# Mutating a minibinder against thiamine kinase

The target is thiamine kinase from Enterobacteriaceae.

Target sequence: MLGDGDIALELAAVWVEDERQRRQLANAYAARARIDARLLWRQIRLWQPWVIMLKAGWFEYRWRQTGEQQFIRLADETWRQLR

Starting binder: SKRISAKKRKAVLDALFEIFDIIEKIAKSSGSPDSPEGLFAAFRSADPEEVAKFKKAGSKVLKELEKDE

Predicted complex (target, then binder):
């Protein structure tokens, strides 16, 4: 997790199989925390491009360190998610 | 925003690589994780002040992407 107090970033970063799962997690958290679920979801969506860039950047960083082609392929796949 | 230009991709990578170098040194990790989820877990041991800088840098990049040409 990137830091304690930014739940929207944390939920944007958690791995899910599809976005419905992320929305379910966000709704469950909002209910427990008694906060506006729609606002939380909007904040999560604002962070998602940043999370994609973080993941892609990490794969490119690992590729520079190791030379392993799996990393550059994963980076390219991840960059495409910004489309 | 649906697409990132090659110029913006390079600028983001330059900033991220500097940040990743710093975080690896501070976290004293014995190895780099293969997946970014492991990277997020490693941040828990990092200096909170450096994590805050990272979040601010990320927020600035997000605002730049939202402006979108």
């Amino acid at each position: 997790m990137l830091g304690d107090g930014d739940i929207a970033l944390e939920l944007a970063a958690v791995w899910v199989e599809d976005e419905r799962q992320r929305r379910q997690l966000a709704n469950a958290y909002a209910a427990r925390a008694r906060i506006d679920a729609r606002l939380l979801w909007r904040q999560i969506r604002l962070w998602q491009p940043w999370v994609i860039m973080l993941k892609a950047g990490w794969f490119e960083y690992r590729w520079r360190q190791t030379g392993e082609q799996q990393f550059i392929r994963l980076a390219d796949e991840t960059w495409r998610q910004l489309r | 925003s649906k697409r990132i230009s090659a110029k913006k991709r390079k600028a983001v990578l330059d900033a991220l690589f500097e940040i990743f170098d710093i975080i690896e040194k501070i976290a004293k990790s014995s190895g780099s994780p293969d997946s970014p989820e492991g990277l997020f877990a490693a941040f828990r041991s990092a200096d909170p002040e450096e994590v805050a800088k990272f979040k601010k840098a990320g927020s600035k990049v997000l605002k730049e992407l939202e402006k979108d040409e």

Every structure and effect on binding described here comes from a prediction model, so each is a presumably sensible estimate rather than a measurement.

## Round 1: E37->D

With E37->D, in the binder's second helix, predicted binding is essentially unchanged. The glutamate forms a salt bridge with target K55. Aspartate keeps the charge but is one carbon shorter, and only grazes target K55 and A13, while binder F54 loses its packing against target L2. The salt bridge therefore seems to contribute little. The starting sequence remains the working design.

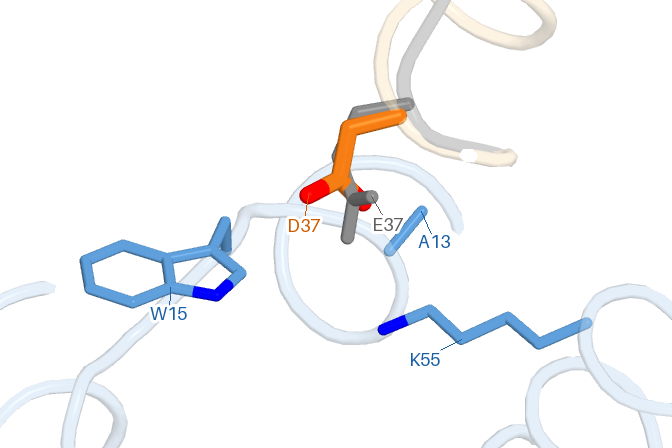
E37->D, with the old side chain in gray, the new one in orange, and target A13, W15 and K55 in blue. Only one of the repeated predictions is pictured each time, with dashes for its possible hydrogen bonds; only those that persist from model to model count as bonds in the text.

## Round 2: S32->W

The mutation S32->W, in the loop between the first two helices, reduces predicted binding. Serine sits against target W58 and R62, whereas the tryptophan variant cannot be placed reliably. A bulky indole may be hard to accommodate in this loop, and serine stays.

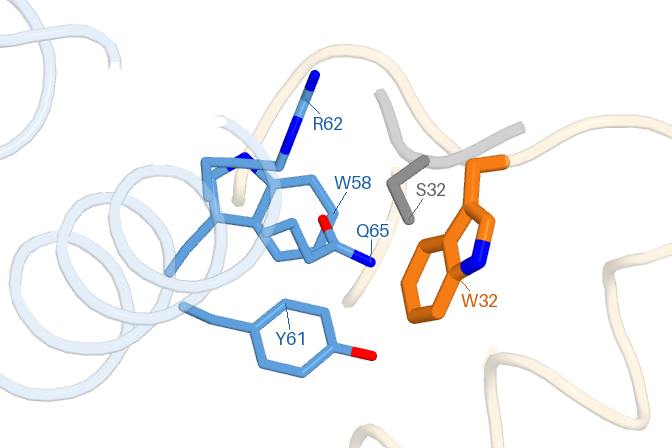
S32->W, shown with target W58, Y61, R62 and Q65.

## Round 3: G58->A

When the third helix receives G58->A, the modelled interface deteriorates. Glycine lightly brushes target W50, and with alanine no dependable binding arrangement emerges. Alanine usually suits a helix better than glycine, so the result suggests that there is little room here even for a methyl group. The mutation is dropped.

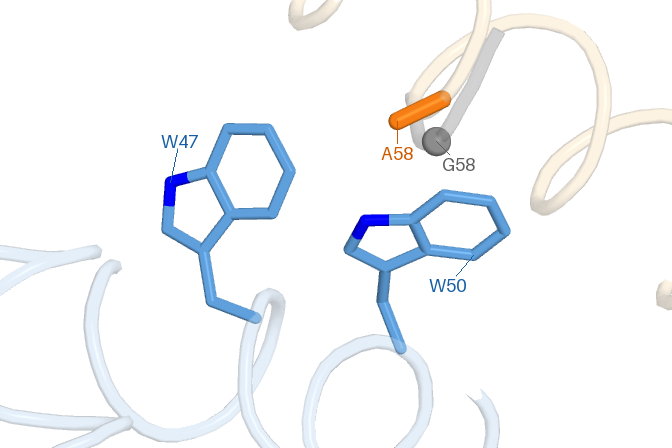
G58->A, shown with target W47 and W50.

## Round 4: L39->M/V51->I

Together, L39->M in the second helix and V51->I in the third improve predicted binding. Methionine rests against target W58, as leucine did. Valine barely reached target L2 and G3, but the larger isoleucine packs against L2. Elsewhere, binder S35 gains a backbone hydrogen bond to target W58, and binder F40 gains contact with target K55.

Both substitutions stay hydrophobic while adjusting shape, which may give a closer fit, though neither can be credited separately. Both enter the working design.

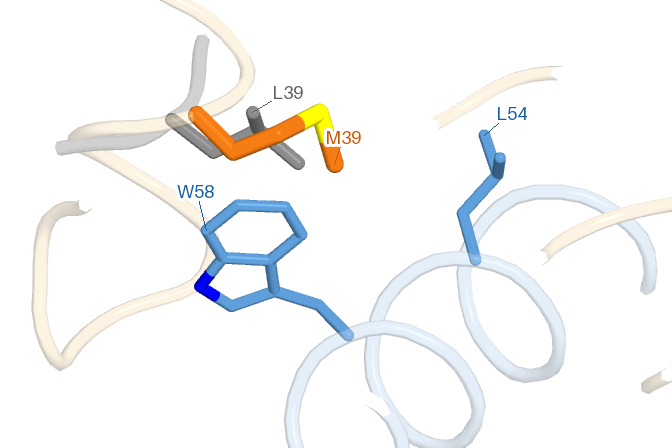
L39->M, shown with target L54 and W58.

## Round 5: F17->Y

Predicted binding is reduced by F17->Y, in the first helix. The phenylalanine ring lies against target E60, Y61 and R64, while the tyrosine variant has no trustworthy placement. Despite these polar neighbours, the ring may meet mostly their nonpolar portions, leaving an added hydroxyl without space or a partner. Phenylalanine is retained.

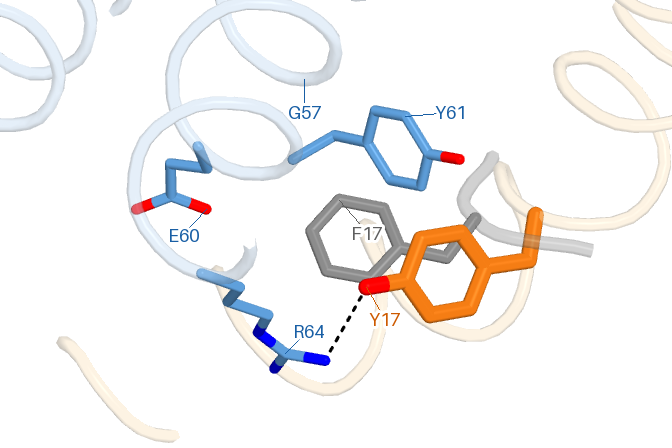
F17->Y, shown with target G57, E60, Y61 and R64.

## Round 6: F40->L

After F40->L, in the second helix, the modelled interface improves. Phenylalanine contacts target A13, L54 and K55; leucine keeps the first two and exchanges K55 for target L9. Binder F43 also gains target L54, and binder F54 and L62 both gain target M53. In return, binder L16 loses target W50, and binder P33 loses its packing and backbone hydrogen bond with target W58.

The smaller, branched side chain may suit this aliphatic patch and let the helices settle differently. The mutation is carried forward.

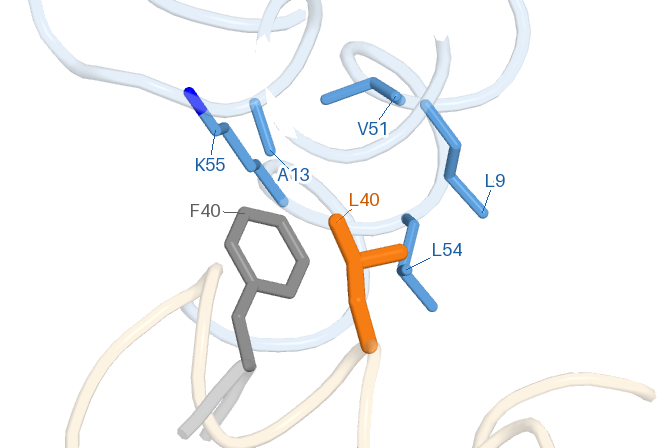
F40->L, shown with target L9, A13, V51, L54 and K55.

## Round 7: L13->M

L13->M, in the first helix, sharply reduces predicted binding. Leucine nestles against target E60 and W79, but with methionine the binding geometry becomes uncertain. The site may need leucine's compact branch more than hydrophobicity alone. The same substitution was accepted at binder position 39, so how conservative a swap is depends on its surroundings. Leucine stays.

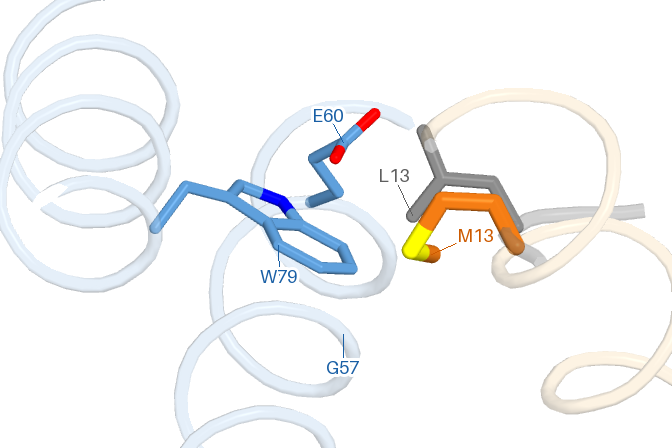
L13->M, shown with target G57, E60 and W79.

## Round 8: E37->W

With E37->W, in the second helix, the modelled interface deteriorates severely. In the current working design, the glutamate only skims target A13, V14 and W15, and the mutant yields no reliable contacts to compare. Since aspartate was tolerated earlier, this position may prefer a modest polar or acidic side chain to a large aromatic one. Glutamate is kept.

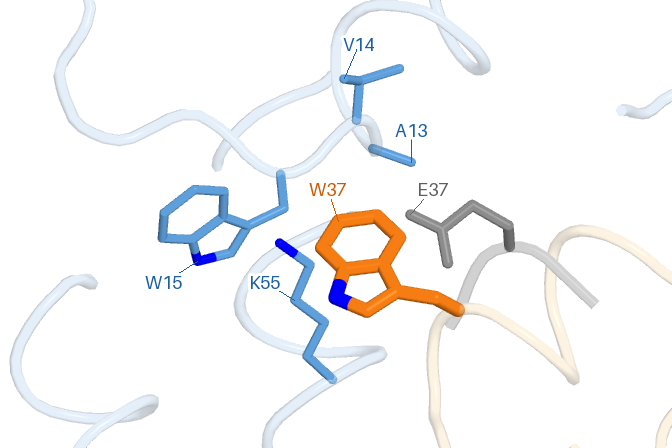
E37->W, shown with target A13, V14, W15 and K55.

## Round 9: G58->F

Introducing G58->F into the third helix greatly reduces predicted binding. Glycine makes only glancing contact with target W50 and M53. Phenylalanine does pack against W50, but packing is lost between binder D21 and target Y61, binder F43 and target L54, and binder F54 and target M53.

The ring probably acts as a wedge, gaining a local contact at the expense of the wider fit. This agrees with the alanine result, and glycine remains.

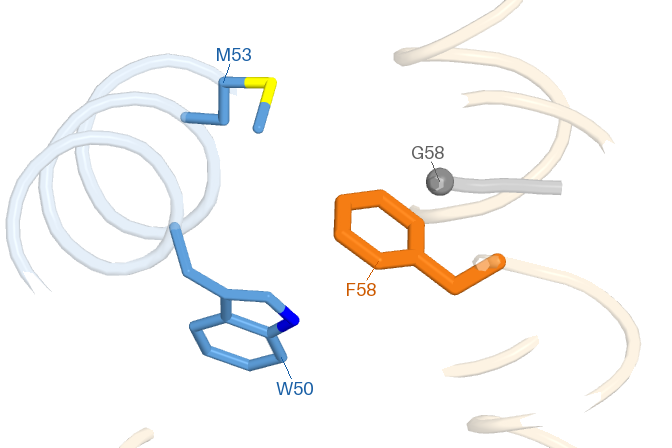
G58->F, with the old binder laid onto the new pose, shown with target W50 and M53.

## Round 10: I22->Q

The mutation I22->Q, in the first helix, improves the modelled interface. Neither residue makes steady contact with the target, so the contacts do not explain the gain. A polar, helix-friendly glutamine might suit the binder's own fold better than isoleucine does. It joins the working design.

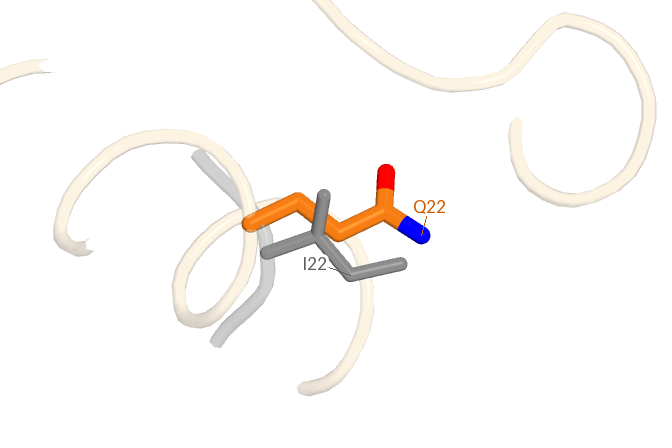
I22->Q, with no target residue near enough to be drawn.

## Round 11: K55->R

K55->R, in the binder's third helix, leaves predicted binding about the same. Lysine and arginine are both long and positively charged, and both merely brush target W50. Binder M39 picks up a contact with target L54 without evident benefit. The working design keeps lysine.

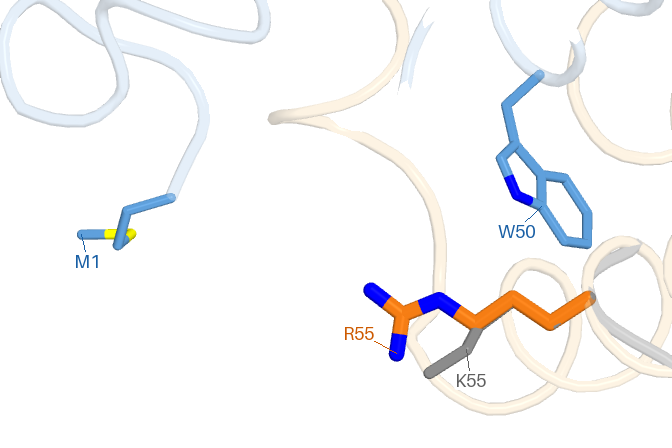
Binder K55->R, shown with target M1 and W50.

## Round 12: S32->P

With S32->P, in the loop after the first helix, predicted binding is improved. By now the serine has no persistent target contact, and proline makes none either, so direct interactions offer no explanation. Proline restricts backbone motion and may hold the loop in a useful shape, which tryptophan's bulk would not do. Proline is adopted.

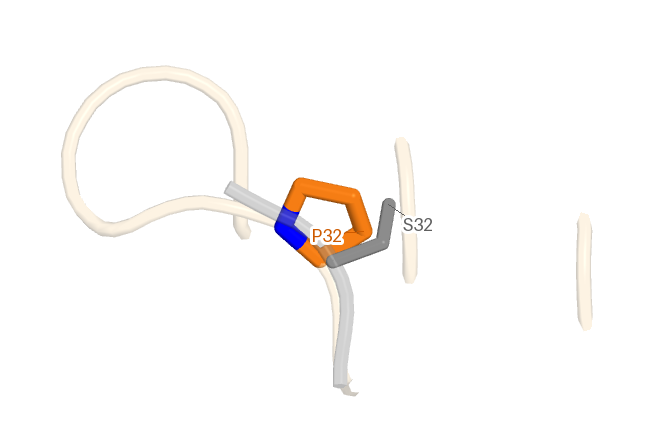
S32->P, with no target residue within drawing range.

## Round 13: D34->E/R44->K

Pairing D34->E in that loop with R44->K in the second helix leaves the modelled interface about as good as before. Either acid at binder position 34 just grazes target W58. Arginine lightly touches target L2 and G3, while lysine packs against G3. Both swaps preserve charge, which may be why so little changes, and neither is kept.

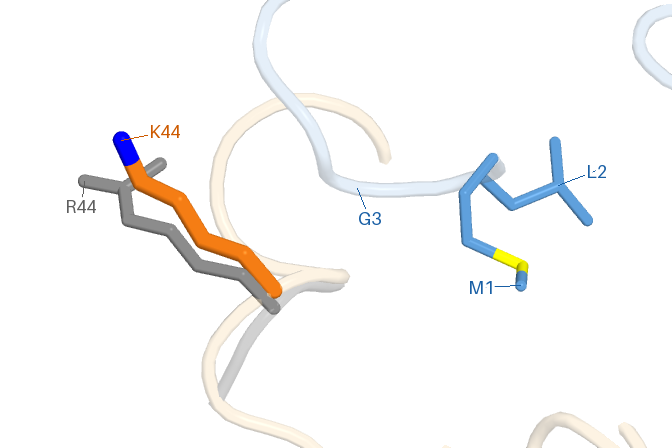
R44->K, shown with target M1, L2 and G3.

## Round 14: F20->V/E24->M

Under F20->V/E24->M, both in the first helix, the modelled interface deteriorates drastically. Phenylalanine spans target G57, W58 and Y61, whereas valine reaches only Y61. Glutamate hydrogen-bonds to target Y61 and Q65 and packs against that tyrosine, which methionine hardly touches.

Binder D21 also loses its packing with target Y61 and its salt bridge to target R64, and binder E37 loses its bridge to target K55. Gains elsewhere, including a backbone hydrogen bond from binder P33 to target W58, do not compensate. Lost aromatic coverage and lost polar bonds could each be responsible, and the pair is discarded.

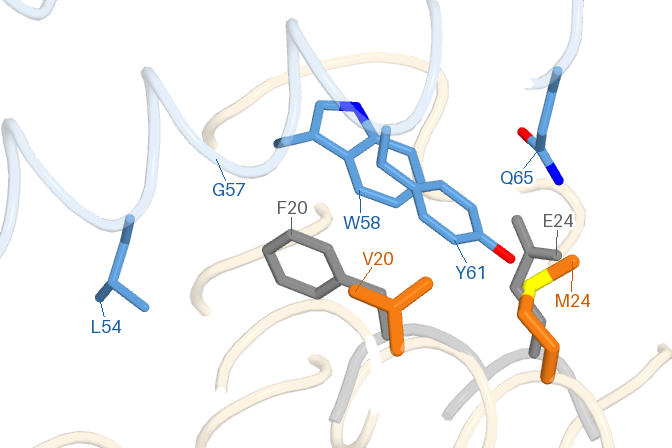
F20->V/E24->M, shown with target L54, G57, W58, Y61 and Q65.

## Round 15: A52->E

After A52->E, in the third helix, predicted binding is effectively unchanged. Neither side chain engages the target consistently, which may be why the added charge is tolerated. Binder P36 loses contact with target F59, and binder F54 with target M53, at no clear cost. Alanine stays.

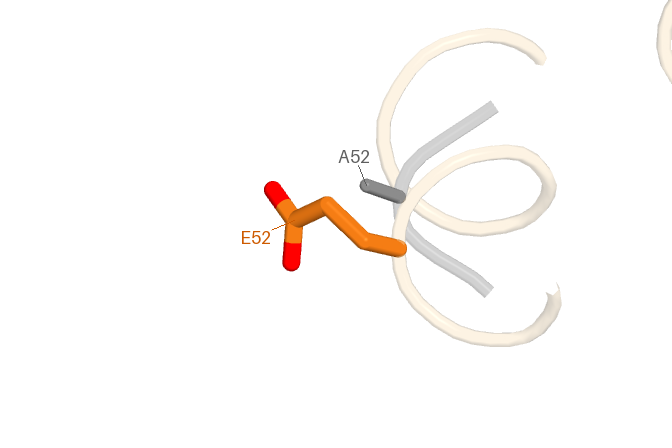
A52->E, with no target residue close enough to appear.

## Round 16: D34->E

On its own, the loop mutation D34->E makes no appreciable difference to predicted binding. Glutamate, like aspartate, only skims target W58, so its extra length appears to add nothing useful. This matches the paired result in round 13, and aspartate is retained.

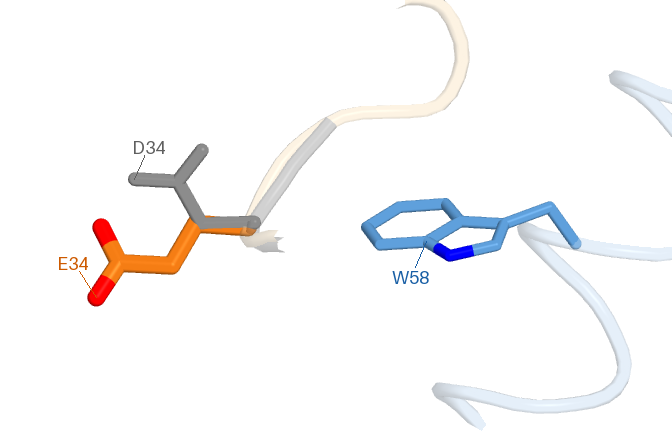
D34->E, shown with target W58.

## The resulting design

The best design is the one reached in round 12, carrying I22->Q/S32->P/L39->M/F40->L/V51->I. Its predicted binding is greatly improved over the start, and its interface is modelled with confidence.

Final binder: SKRISAKKRKAVLDALFEIFDQIEKIAKSSGPPDSPEGMLAAFRSADPEEIAKFKKAGSKVLKELEKDE

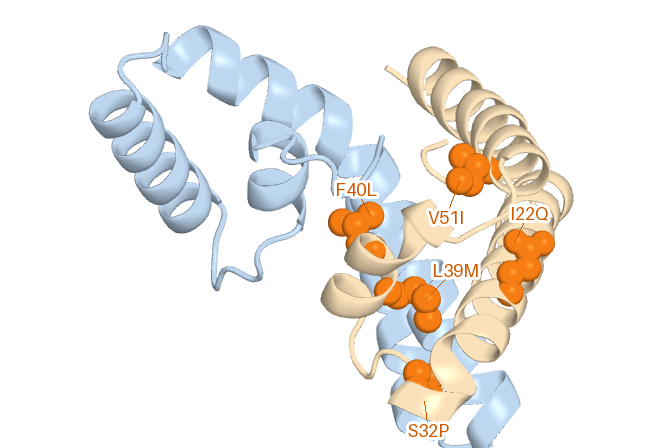
The whole final complex, with the target in pale blue, the binder in pale orange, and side chains that differ from the start as orange spheres.

## What this target wants from a binder

The predictions favor a closely fitted hydrophobic face supported by polar bonds. On the binder's first helix, they favor branched L13 against target E60 and W79, aromatic F17 against target E60, Y61 and R64, and aromatic F20 across target G57, W58 and Y61. Binder R9 pairs with target D76, while the binder's acidic D21 and E24 bond with target Y61, R64 and Q65. Binder F20 and E24 were only changed together, and R9 and D21 were never varied.

On the second helix, the favored side chains are aliphatic: binder M39 on target W58, introduced along with binder I51, and binder L40 on target L9 and L54. On the third, the binder's hydrophobic F54, V61 and L62 cover the patch around target W50 and M53, and binder position 58 does best as glycine. Away from the contacts, the predictions favor glutamine at binder position 22 and proline at 32.

They argue against adding bulk at binder position 58, tryptophan at 32 or 37, methionine at 13, tyrosine at 17, and giving up both the ring at 20 and the acid at 24. Charge-preserving swaps at the edge of the interface bring no predicted gain.